# Designing a minibinder against a CheW-like domain

The binder covers a patch of a CheW-like domain-containing protein made mostly of strands and the loops beside them, where nonpolar side chains sit among charged ones. It is a 77-residue minibinder, and it meets this surface mainly with its first strand and first helix.

Target sequence: MIEERTVAEDETETFVIFRLGDEEFGVDVMNIKEIAKLSTITRVPRSPDFIEGVINLRGCLATVINLRKRFGFVPKEIDSDSRIIIAESEGKAFGMLVDAATAVLRIPVSDIETTPEMVTTEISKEHLKGVGKVGDRLIILLDLKHVLAENENEIEEIKEVYK

Starting binder: PEVYKYLGIEISDLEFVNPNLIFSFVVQELEDLDWSDPKKEGDNYYGIAKRESDGTKYKLTVKVKDGEVYYTLEELQ

Predicted complex (target, then binder):
Amino acid sequence: MIEERTVAEDETETFVIFRLGDEEFGVDVMNIKEIAKLSTITRVPRSPDFIEGVINLRGCLATVINLRKRFGFVPKEIDSDSRIIIAESEGKAFGMLVDAATAVLRIPVSDIETTPEMVTTEISKEHLKGVGKVGDRLIILLDLKHVLAENENEIEEIKEVYK
Amino acid sequence: PEVYKYLGIEISDLEFVNPNLIFSFVVQELEDLDWSDPKKEGDNYYGIAKRESDGTKYKLTVKVKDGEVYYTLEELQ
């Protein structure tokens, strides 16, 4: 029978998936440059607690934000699964320290709920793009533009010191 | 004889994803390797991997099939 493709088309968005604690998060793959292991972060003395430091990857300098600390999760010691997701938006690059980077998934737009109420306890709604449903998994989708904009001063000030 | 090795990472079929991202996922599951020059050709990703301990270079081929990731390494002279 028919069916049908919808009038709005079979549109999907693609996300890099990572974990903080027991929760899965996604960020738009179009803003992600690569995933790095935590081999050389240079600490920045007296920076805010959520700034892990600065990393240089192949000549690209990026301030690294500890997402657990930035979002109010219980801090965790960095381990062998920890990763830095290197992102760039509007020509500004930064890193996000996460517990693990686990997948790259295509999610149909029809499976993304843009006004979720049940996942707002620890993370402000302005940081959320929505929540994606993949099978039984609920994936919290972050809006990287808001994450960058909210921390832009710290990110850029630290880069100037380490030029 | 070369056989693609299964790498237990979940990656959906991706038309427009930066080859650097795919290689960074794959190589981070392999030890003692760095990578460069990744390109997508057809359904495969190709690039150079280099063993950090001795500088040996390999052609790294990554295949994504049905959401599963496979790879081979072929030594270059």

At the outset, the binder's strand pairs with the target's strand at Val104, while its helix lies across the target's Glu34 and Ile35 and reaches Arg83. Every structure here, and every verdict on whether binding rises, falls or holds, is computed rather than measured. Each candidate makes its changes to the baseline, the best binder so far, and is compared with it.

Candidate 1. Is the I9P variant predicted to bind the target more strongly? Result: No, it appears comparable, and the baseline stays. The binder's Ile9, in a loop, only grazes the target's Thr102, whereas proline settles against it. Elsewhere, binder Glu10 loses its salt bridge to target Arg137, and binder Ser12 its hydrogen bond to the backbone of target Arg106. The gain and losses may offset each other.

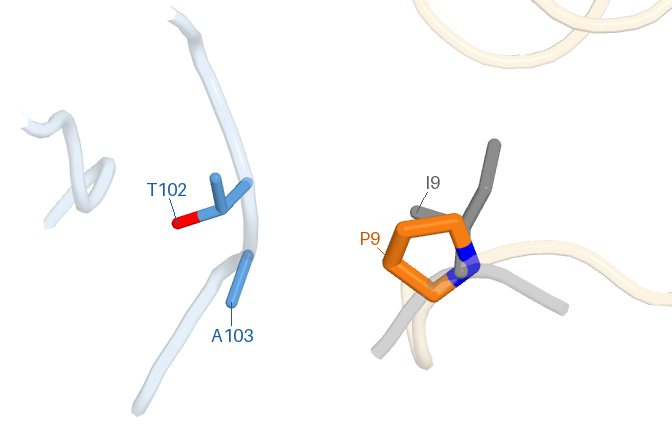
I9P near Thr102 and Ala103, with the old side chain in gray, the new one in orange and target residues in blue. Throughout, dashed lines are the polar contacts of just the one model drawn; the text goes by what most predictions agree on, which may be fewer bonds.

Candidate 2. Would you expect L14S/N20R to destabilise the binder–target complex? Result: No, the complex is likely stabilised, and this becomes the baseline. Binder loop position 14 has no lasting contact as leucine or serine. On the helix, Asn20 only brushes the target's Lys33 and Glu34, but the longer, positive arginine packs against Glu34 and forms a salt bridge, despite the like charge of target Arg58 nearby. Binder Asn18 also gains a hydrogen bond to the backbone of target Lys33. The salt bridge is a plausible contributor, though neither change is tested alone.

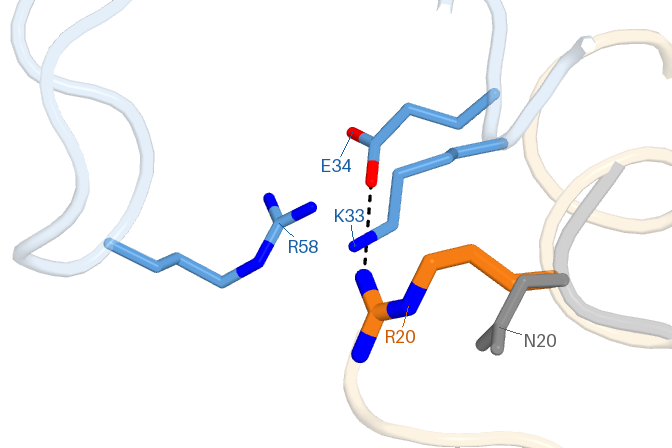
N20R with the target's Lys33, Glu34 and Arg58.

Candidate 3. For S24R/Q28E, which way does predicted binding move? Result: Sharply downward, so the pair is dropped. In the baseline helix, Ser24 hydrogen-bonds to the backbone of target Ile35, and Gln28 lies against the target's Ile35, Lys37 and Arg83. The variant has no reliably modelled position on the target. Arginine may be too bulky for serine's place, but the two effects cannot be separated.

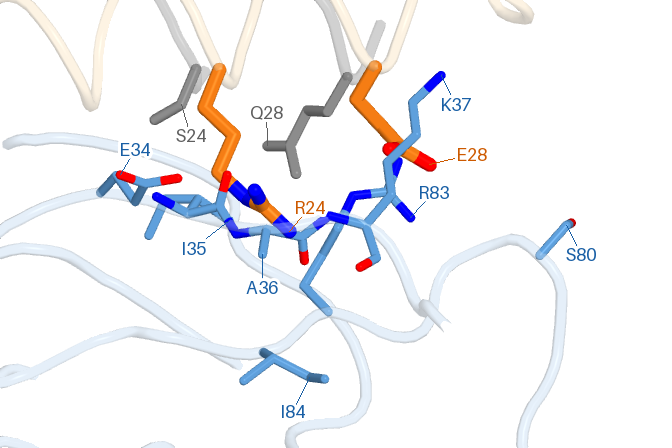
S24R/Q28E overlaid on the baseline's pose, near the target's Glu34, Ile35, Lys37 and Arg83.

Candidate 4. Is S12L/R20N predicted to bind more strongly? Result: No, it appears to bind more weakly and is set aside. The binder's Ser12 pairs backbone to backbone with target Val104 and hydrogen-bonds to the backbone of target Arg106. Leucine loses these bonds and merely skims Arg106. Restoring Asn20 to the binder also removes the salt bridge to target Glu34, so either change could be responsible.

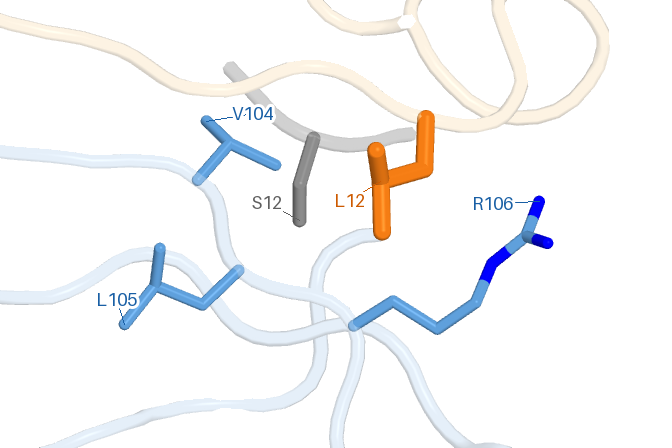
S12L with the target's Val104, Leu105 and Arg106.

Candidate 5. Would you expect S12Q to destabilise the complex? Result: No, it is likely stabilised by a large margin, giving a new baseline. Glutamine on the binder's strand keeps serine's hydrogen bonds to the target's Val104 and Arg106, and it is long enough to lie against Leu105 and Arg106 as well. Adding packing while preserving the strand pairing probably explains the gain.

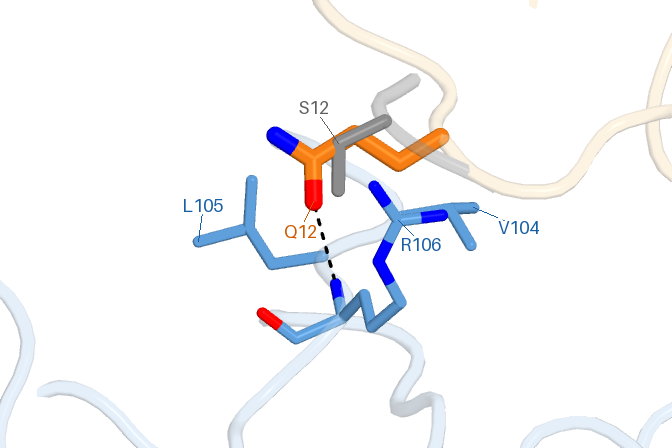
S12Q with the target's Val104, Leu105 and Arg106.

Candidate 6. In which direction does I9L/I11L shift predicted binding? Result: Downward, and the baseline holds. Binder position 9 loses its faint contact with target Thr102. On the strand, binder Ile11 rests on target Val104; leucine reaches Ala103 too, while binder Phe25 loses contact with that alanine. Isoleucine branches close to the backbone and generally suits strands better than leucine, which may matter here, although the changes are not separated.

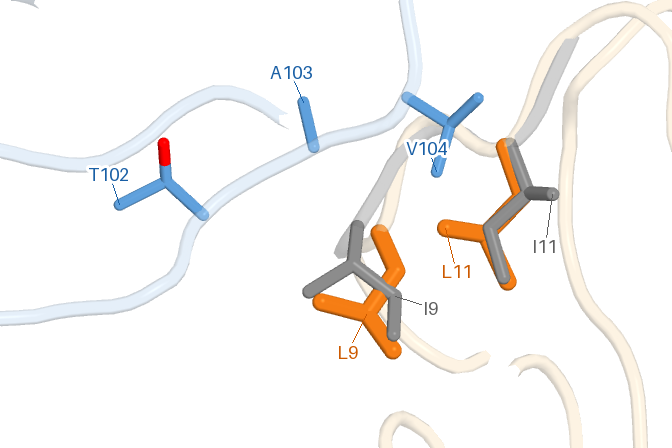
I9L/I11L with the target's Thr102, Ala103 and Val104.

Candidate 7. Is I11T predicted to bind more strongly? Result: No, it appears to bind far more weakly and is discarded. The binder can no longer be placed on the target with confidence. Threonine branches like isoleucine but is smaller and carries a hydroxyl. This suggests that binder position 11 needs nonpolar bulk against target Val104, and that branching alone is insufficient.

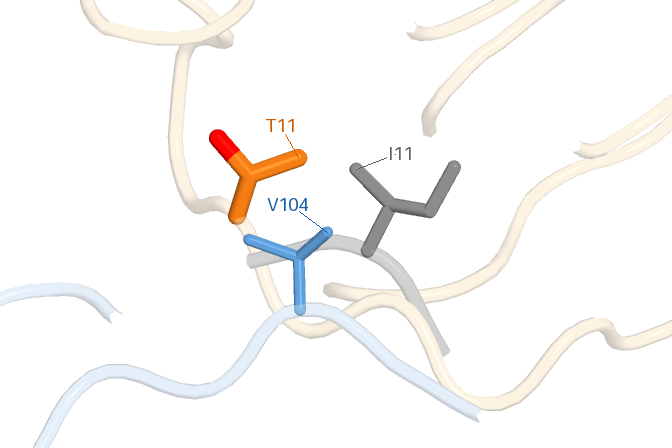
I11T overlaid on the baseline's pose, beside the target's Val104.

Candidate 8. Would you expect L21R/L30Q to destabilise the complex? Result: Yes, it is likely destabilised severely, and neither change is kept. Leu21, on the binder's helix, nestles against the target's Ile32, Glu34 and Ile35, while binder Leu30, in a loop, hardly reaches target Lys37. No dependable binding arrangement emerges for the variant. Putting a charge against the isoleucines is the likelier problem, though it is not tested alone.

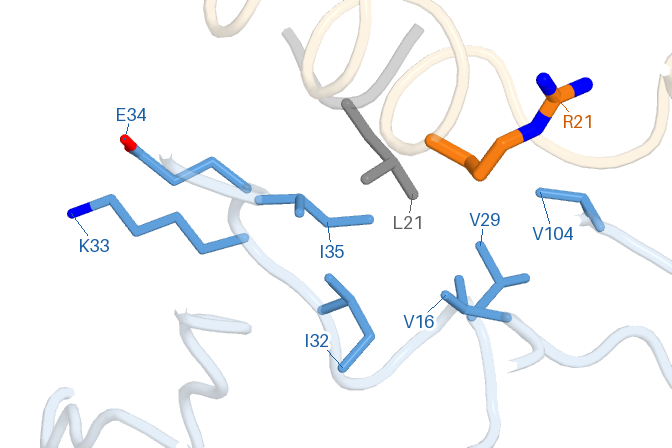
L21R among the target's Val16, Ile32, Glu34, Ile35 and Val104.

Candidate 9. For S24G/E29Q, which way does predicted binding move? Result: Downward, leaving the baseline in place. Both helix positions lose steady contact with the target. Glycine gives up binder Ser24's packing and hydrogen bond with target Ile35, and it tends to loosen helices. Neutral glutamine cannot form binder Glu29's salt bridge to target Arg83. Either loss could contribute.

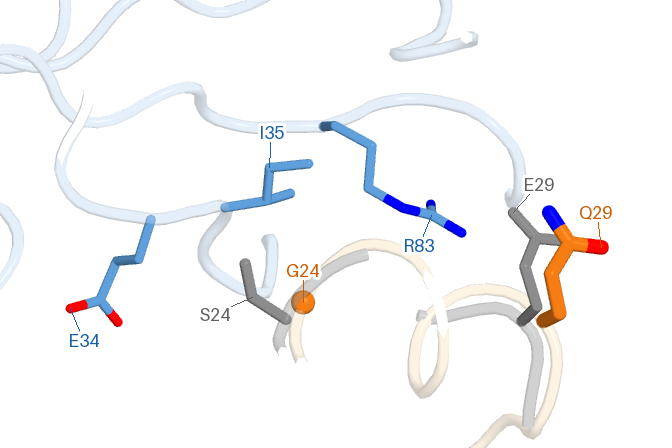
S24G/E29Q with the target's Glu34, Ile35 and Arg83.

Candidate 10. Is L21F predicted to bind more strongly? Result: No, it appears comparable, so the binder keeps Leu21. Phenylalanine retains leucine's contacts with the target's Ile32, Glu34 and Ile35 and extends to Val16 and Val104. However, binder Phe25 loses the target's Ala103 and Val104, and binder Gln12 stops packing against target Arg106. The larger ring seems to fit, but at its neighbours' expense.

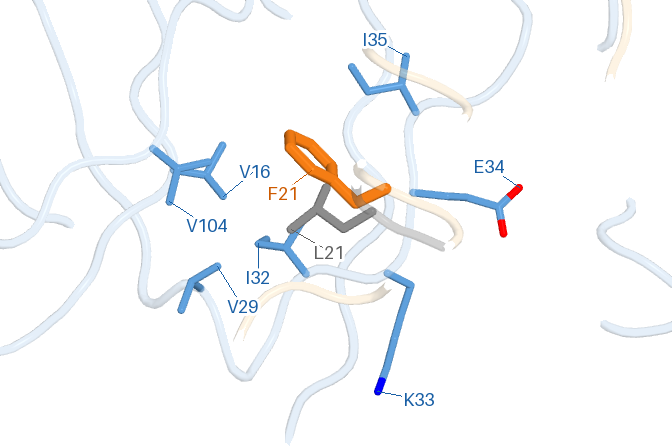
L21F among the target's Val16, Ile32, Glu34, Ile35 and Val104.

Candidate 11. Would you expect N18T to destabilise the complex? Result: No, it is likely stabilised, and the change joins the baseline. Asn18, in a binder loop, hydrogen-bonds to the backbone of target Lys33, which threonine scarcely contacts. Around it, the binder's Ser14, Phe16 and Arg20 gain contacts with the target's Thr14, Met30 and Lys33 respectively, while binder Asp13 loses its salt bridge to target Arg106. Threonine's own contacts do not explain the gain; the loop may simply sit better.

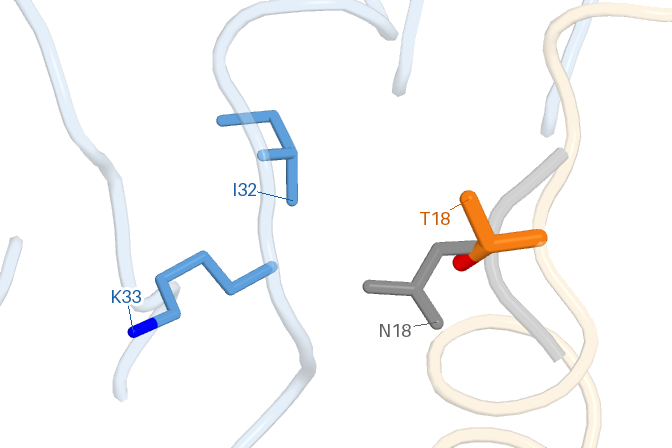
N18T with the target's Ile32 and Lys33.

Candidate 12. In which direction does S24N shift predicted binding? Result: Steeply downward, so serine stays. Asparagine on the binder's helix still packs against target Ile35 and hydrogen-bonds to its backbone, but loses contact with target Glu34, as does binder Trp35. These modest differences do not account for so large a drop. The site may be sensitive to side-chain size and hydrogen-bond geometry.

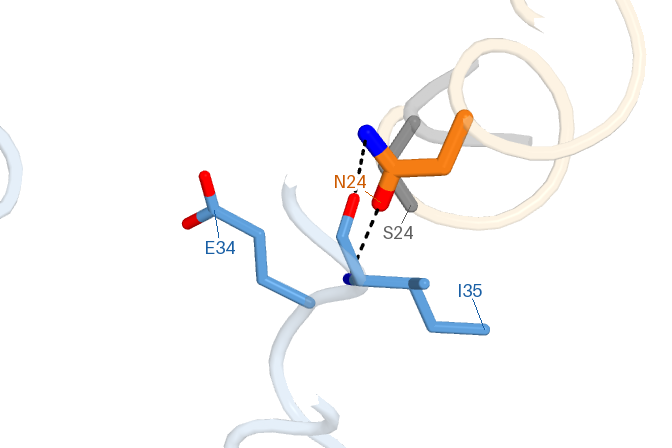
S24N with the target's Glu34 and Ile35.

Candidate 13. Is I9N/F16D predicted to bind more strongly? Result: No, it appears comparable and is not carried forward. Binder Asn9 sits more closely against target Thr102 than isoleucine does, and binder Asp16 touches target Met30 just as phenylalanine does. Both loop positions accept polar replacements together, which suggests that neither depends on being hydrophobic.

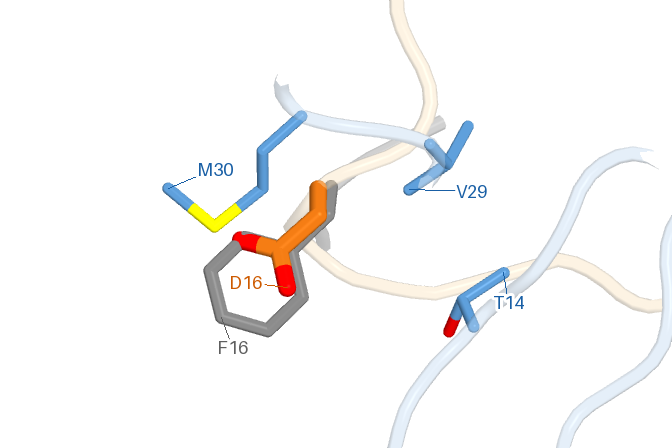
F16D with the target's Thr14, Val29 and Met30.

Candidate 14. Would you expect I11T/Q28K to destabilise the complex? Result: Yes, it is likely destabilised greatly, and the baseline stands. The model cannot settle on a convincing placement. Binder Gln28 lies against the target's Lys37 and Arg83, which could repel a lysine. But I11T, facing target Val104, causes a similar collapse alone, so little can be concluded about Q28K.

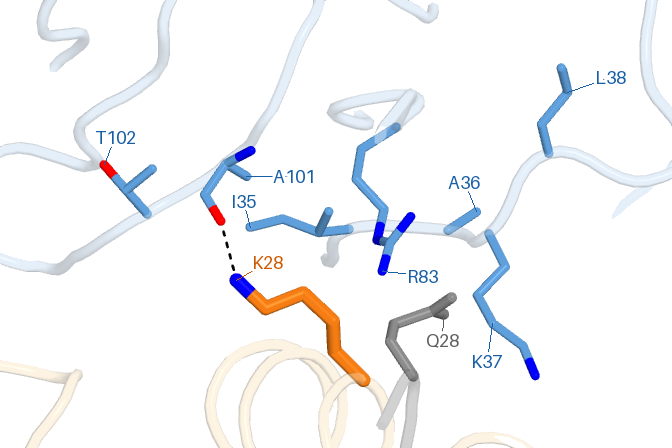
Q28K near the target's Ile35, Lys37 and Arg83.

Candidate 15. For I9Q/F25V, which way does predicted binding move? Result: Downward, and the pair is dropped. Binder Gln9 gains packing against target Thr102 and a hydrogen bond to the backbone of target Ala101. On the helix, binder Phe25 spans the target's Val16, Ile35, Ala101 and Val104, whereas valine reaches only Ile35. Valine is small and poorly suited to helices, making it the more plausible cause.

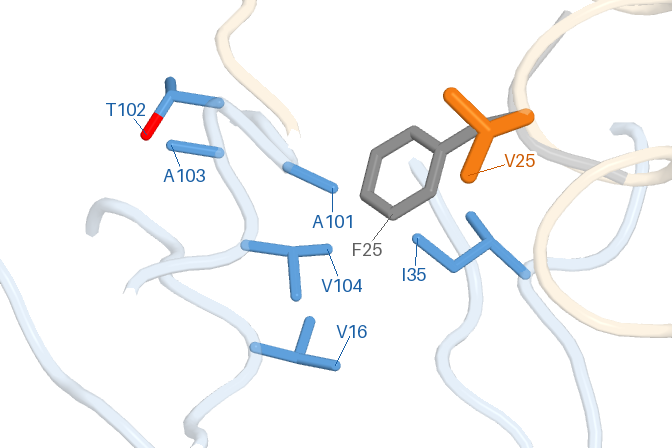
F25V among the target's Val16, Ile35, Ala101 and Val104.

Candidate 16. Is R20I/F25L predicted to bind more strongly? Result: No, it appears comparable, and the baseline is unchanged. Binder Ile20 gives up arginine's salt bridge to target Glu34, but also removes a positive charge near the target's Lys33 and Arg58. Binder Leu25, like valine, packs only against target Ile35, so lost contacts alone cannot explain the previous drop. Leucine's greater bulk and preference for helices may help, or R20I may compensate.

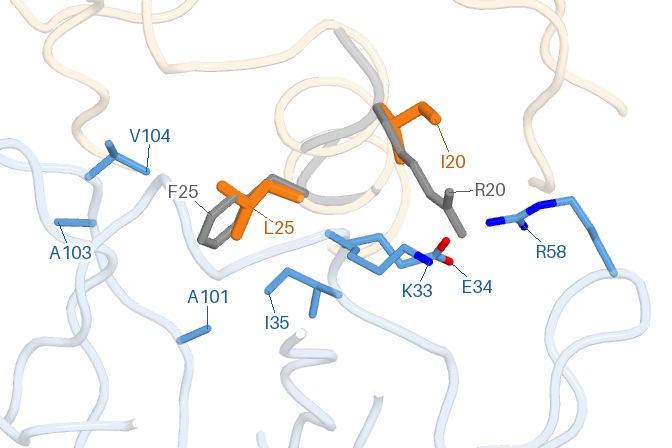
R20I/F25L near the target's Lys33, Glu34, Ile35, Arg58 and Val104.

Candidate 17. Would you expect Q12F/Q28A to destabilise the complex? Result: No, it is likely stabilised, and both changes are kept. Binder Phe12 loses glutamine's hydrogen bond to the backbone of target Arg106, but preserves the pairing with Val104 and lies against Leu105 and Arg106. Helix-friendly Ala28 on the binder lets go of target Lys37, stays against Arg83 and hydrogen-bonds to it through its own backbone. Binder Glu10 regains its salt bridge to target Arg137, and binder Asp13 gains a backbone hydrogen bond to target Arg106. The credit cannot be divided between the changes.

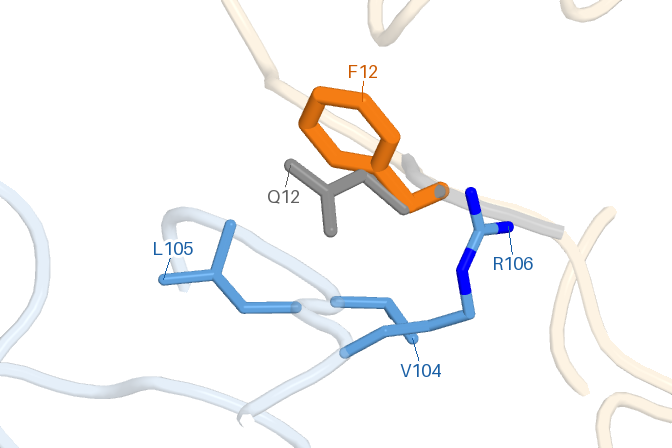
Q12F with the target's Val104, Leu105 and Arg106.

Candidate 17 is the best design overall. It differs from the start by S12F/L14S/N18T/N20R/Q28A and is predicted to bind far better, with a confidently modelled interface.

Final binder: PEVYKYLGIEIFDSEFVTPRLIFSFVVAELEDLDWSDPKKEGDNYYGIAKRESDGTKYKLTVKVKDGEVYYTLEELQ

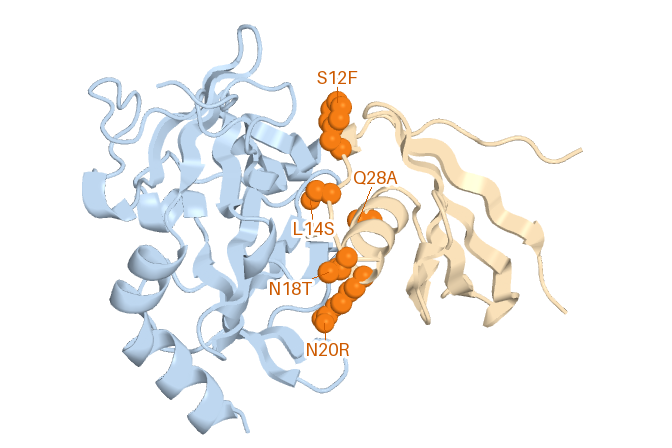
The final complex, with the target in pale blue, the binder in pale orange and side chains that differ from the start as orange spheres.

What does this target want from a binder? Along its strand at Val104, the predictions favor intact backbone pairing, isoleucine at binder position 11, and a side chain at 12 that lies along the target's Leu105 and Arg106. Glutamine does this, as does phenylalanine alongside Q28A; leucine does not in the one pairing tried.

On the binder's helix, they favor substantial nonpolar residues at 21 and 25 over the patch around target Ile35, with Ser24 hydrogen-bonded to that residue's backbone. Alanine suits position 28 in the final combination. The binder's Glu10, Arg20 and Glu29 complement the target's Arg137, Glu34 and Arg83, although the first two salt bridges can be lost without a net predicted cost. In the binder's loops, threonine is favored at 18, while 9 and 16 seem permissive.

The clearest things to avoid are threonine at binder position 11 and replacing Ser24, where every substitution tried accompanies weaker predicted binding. A charge at 21 and valine at 25 also look unfavorable, though each is seen only alongside another change.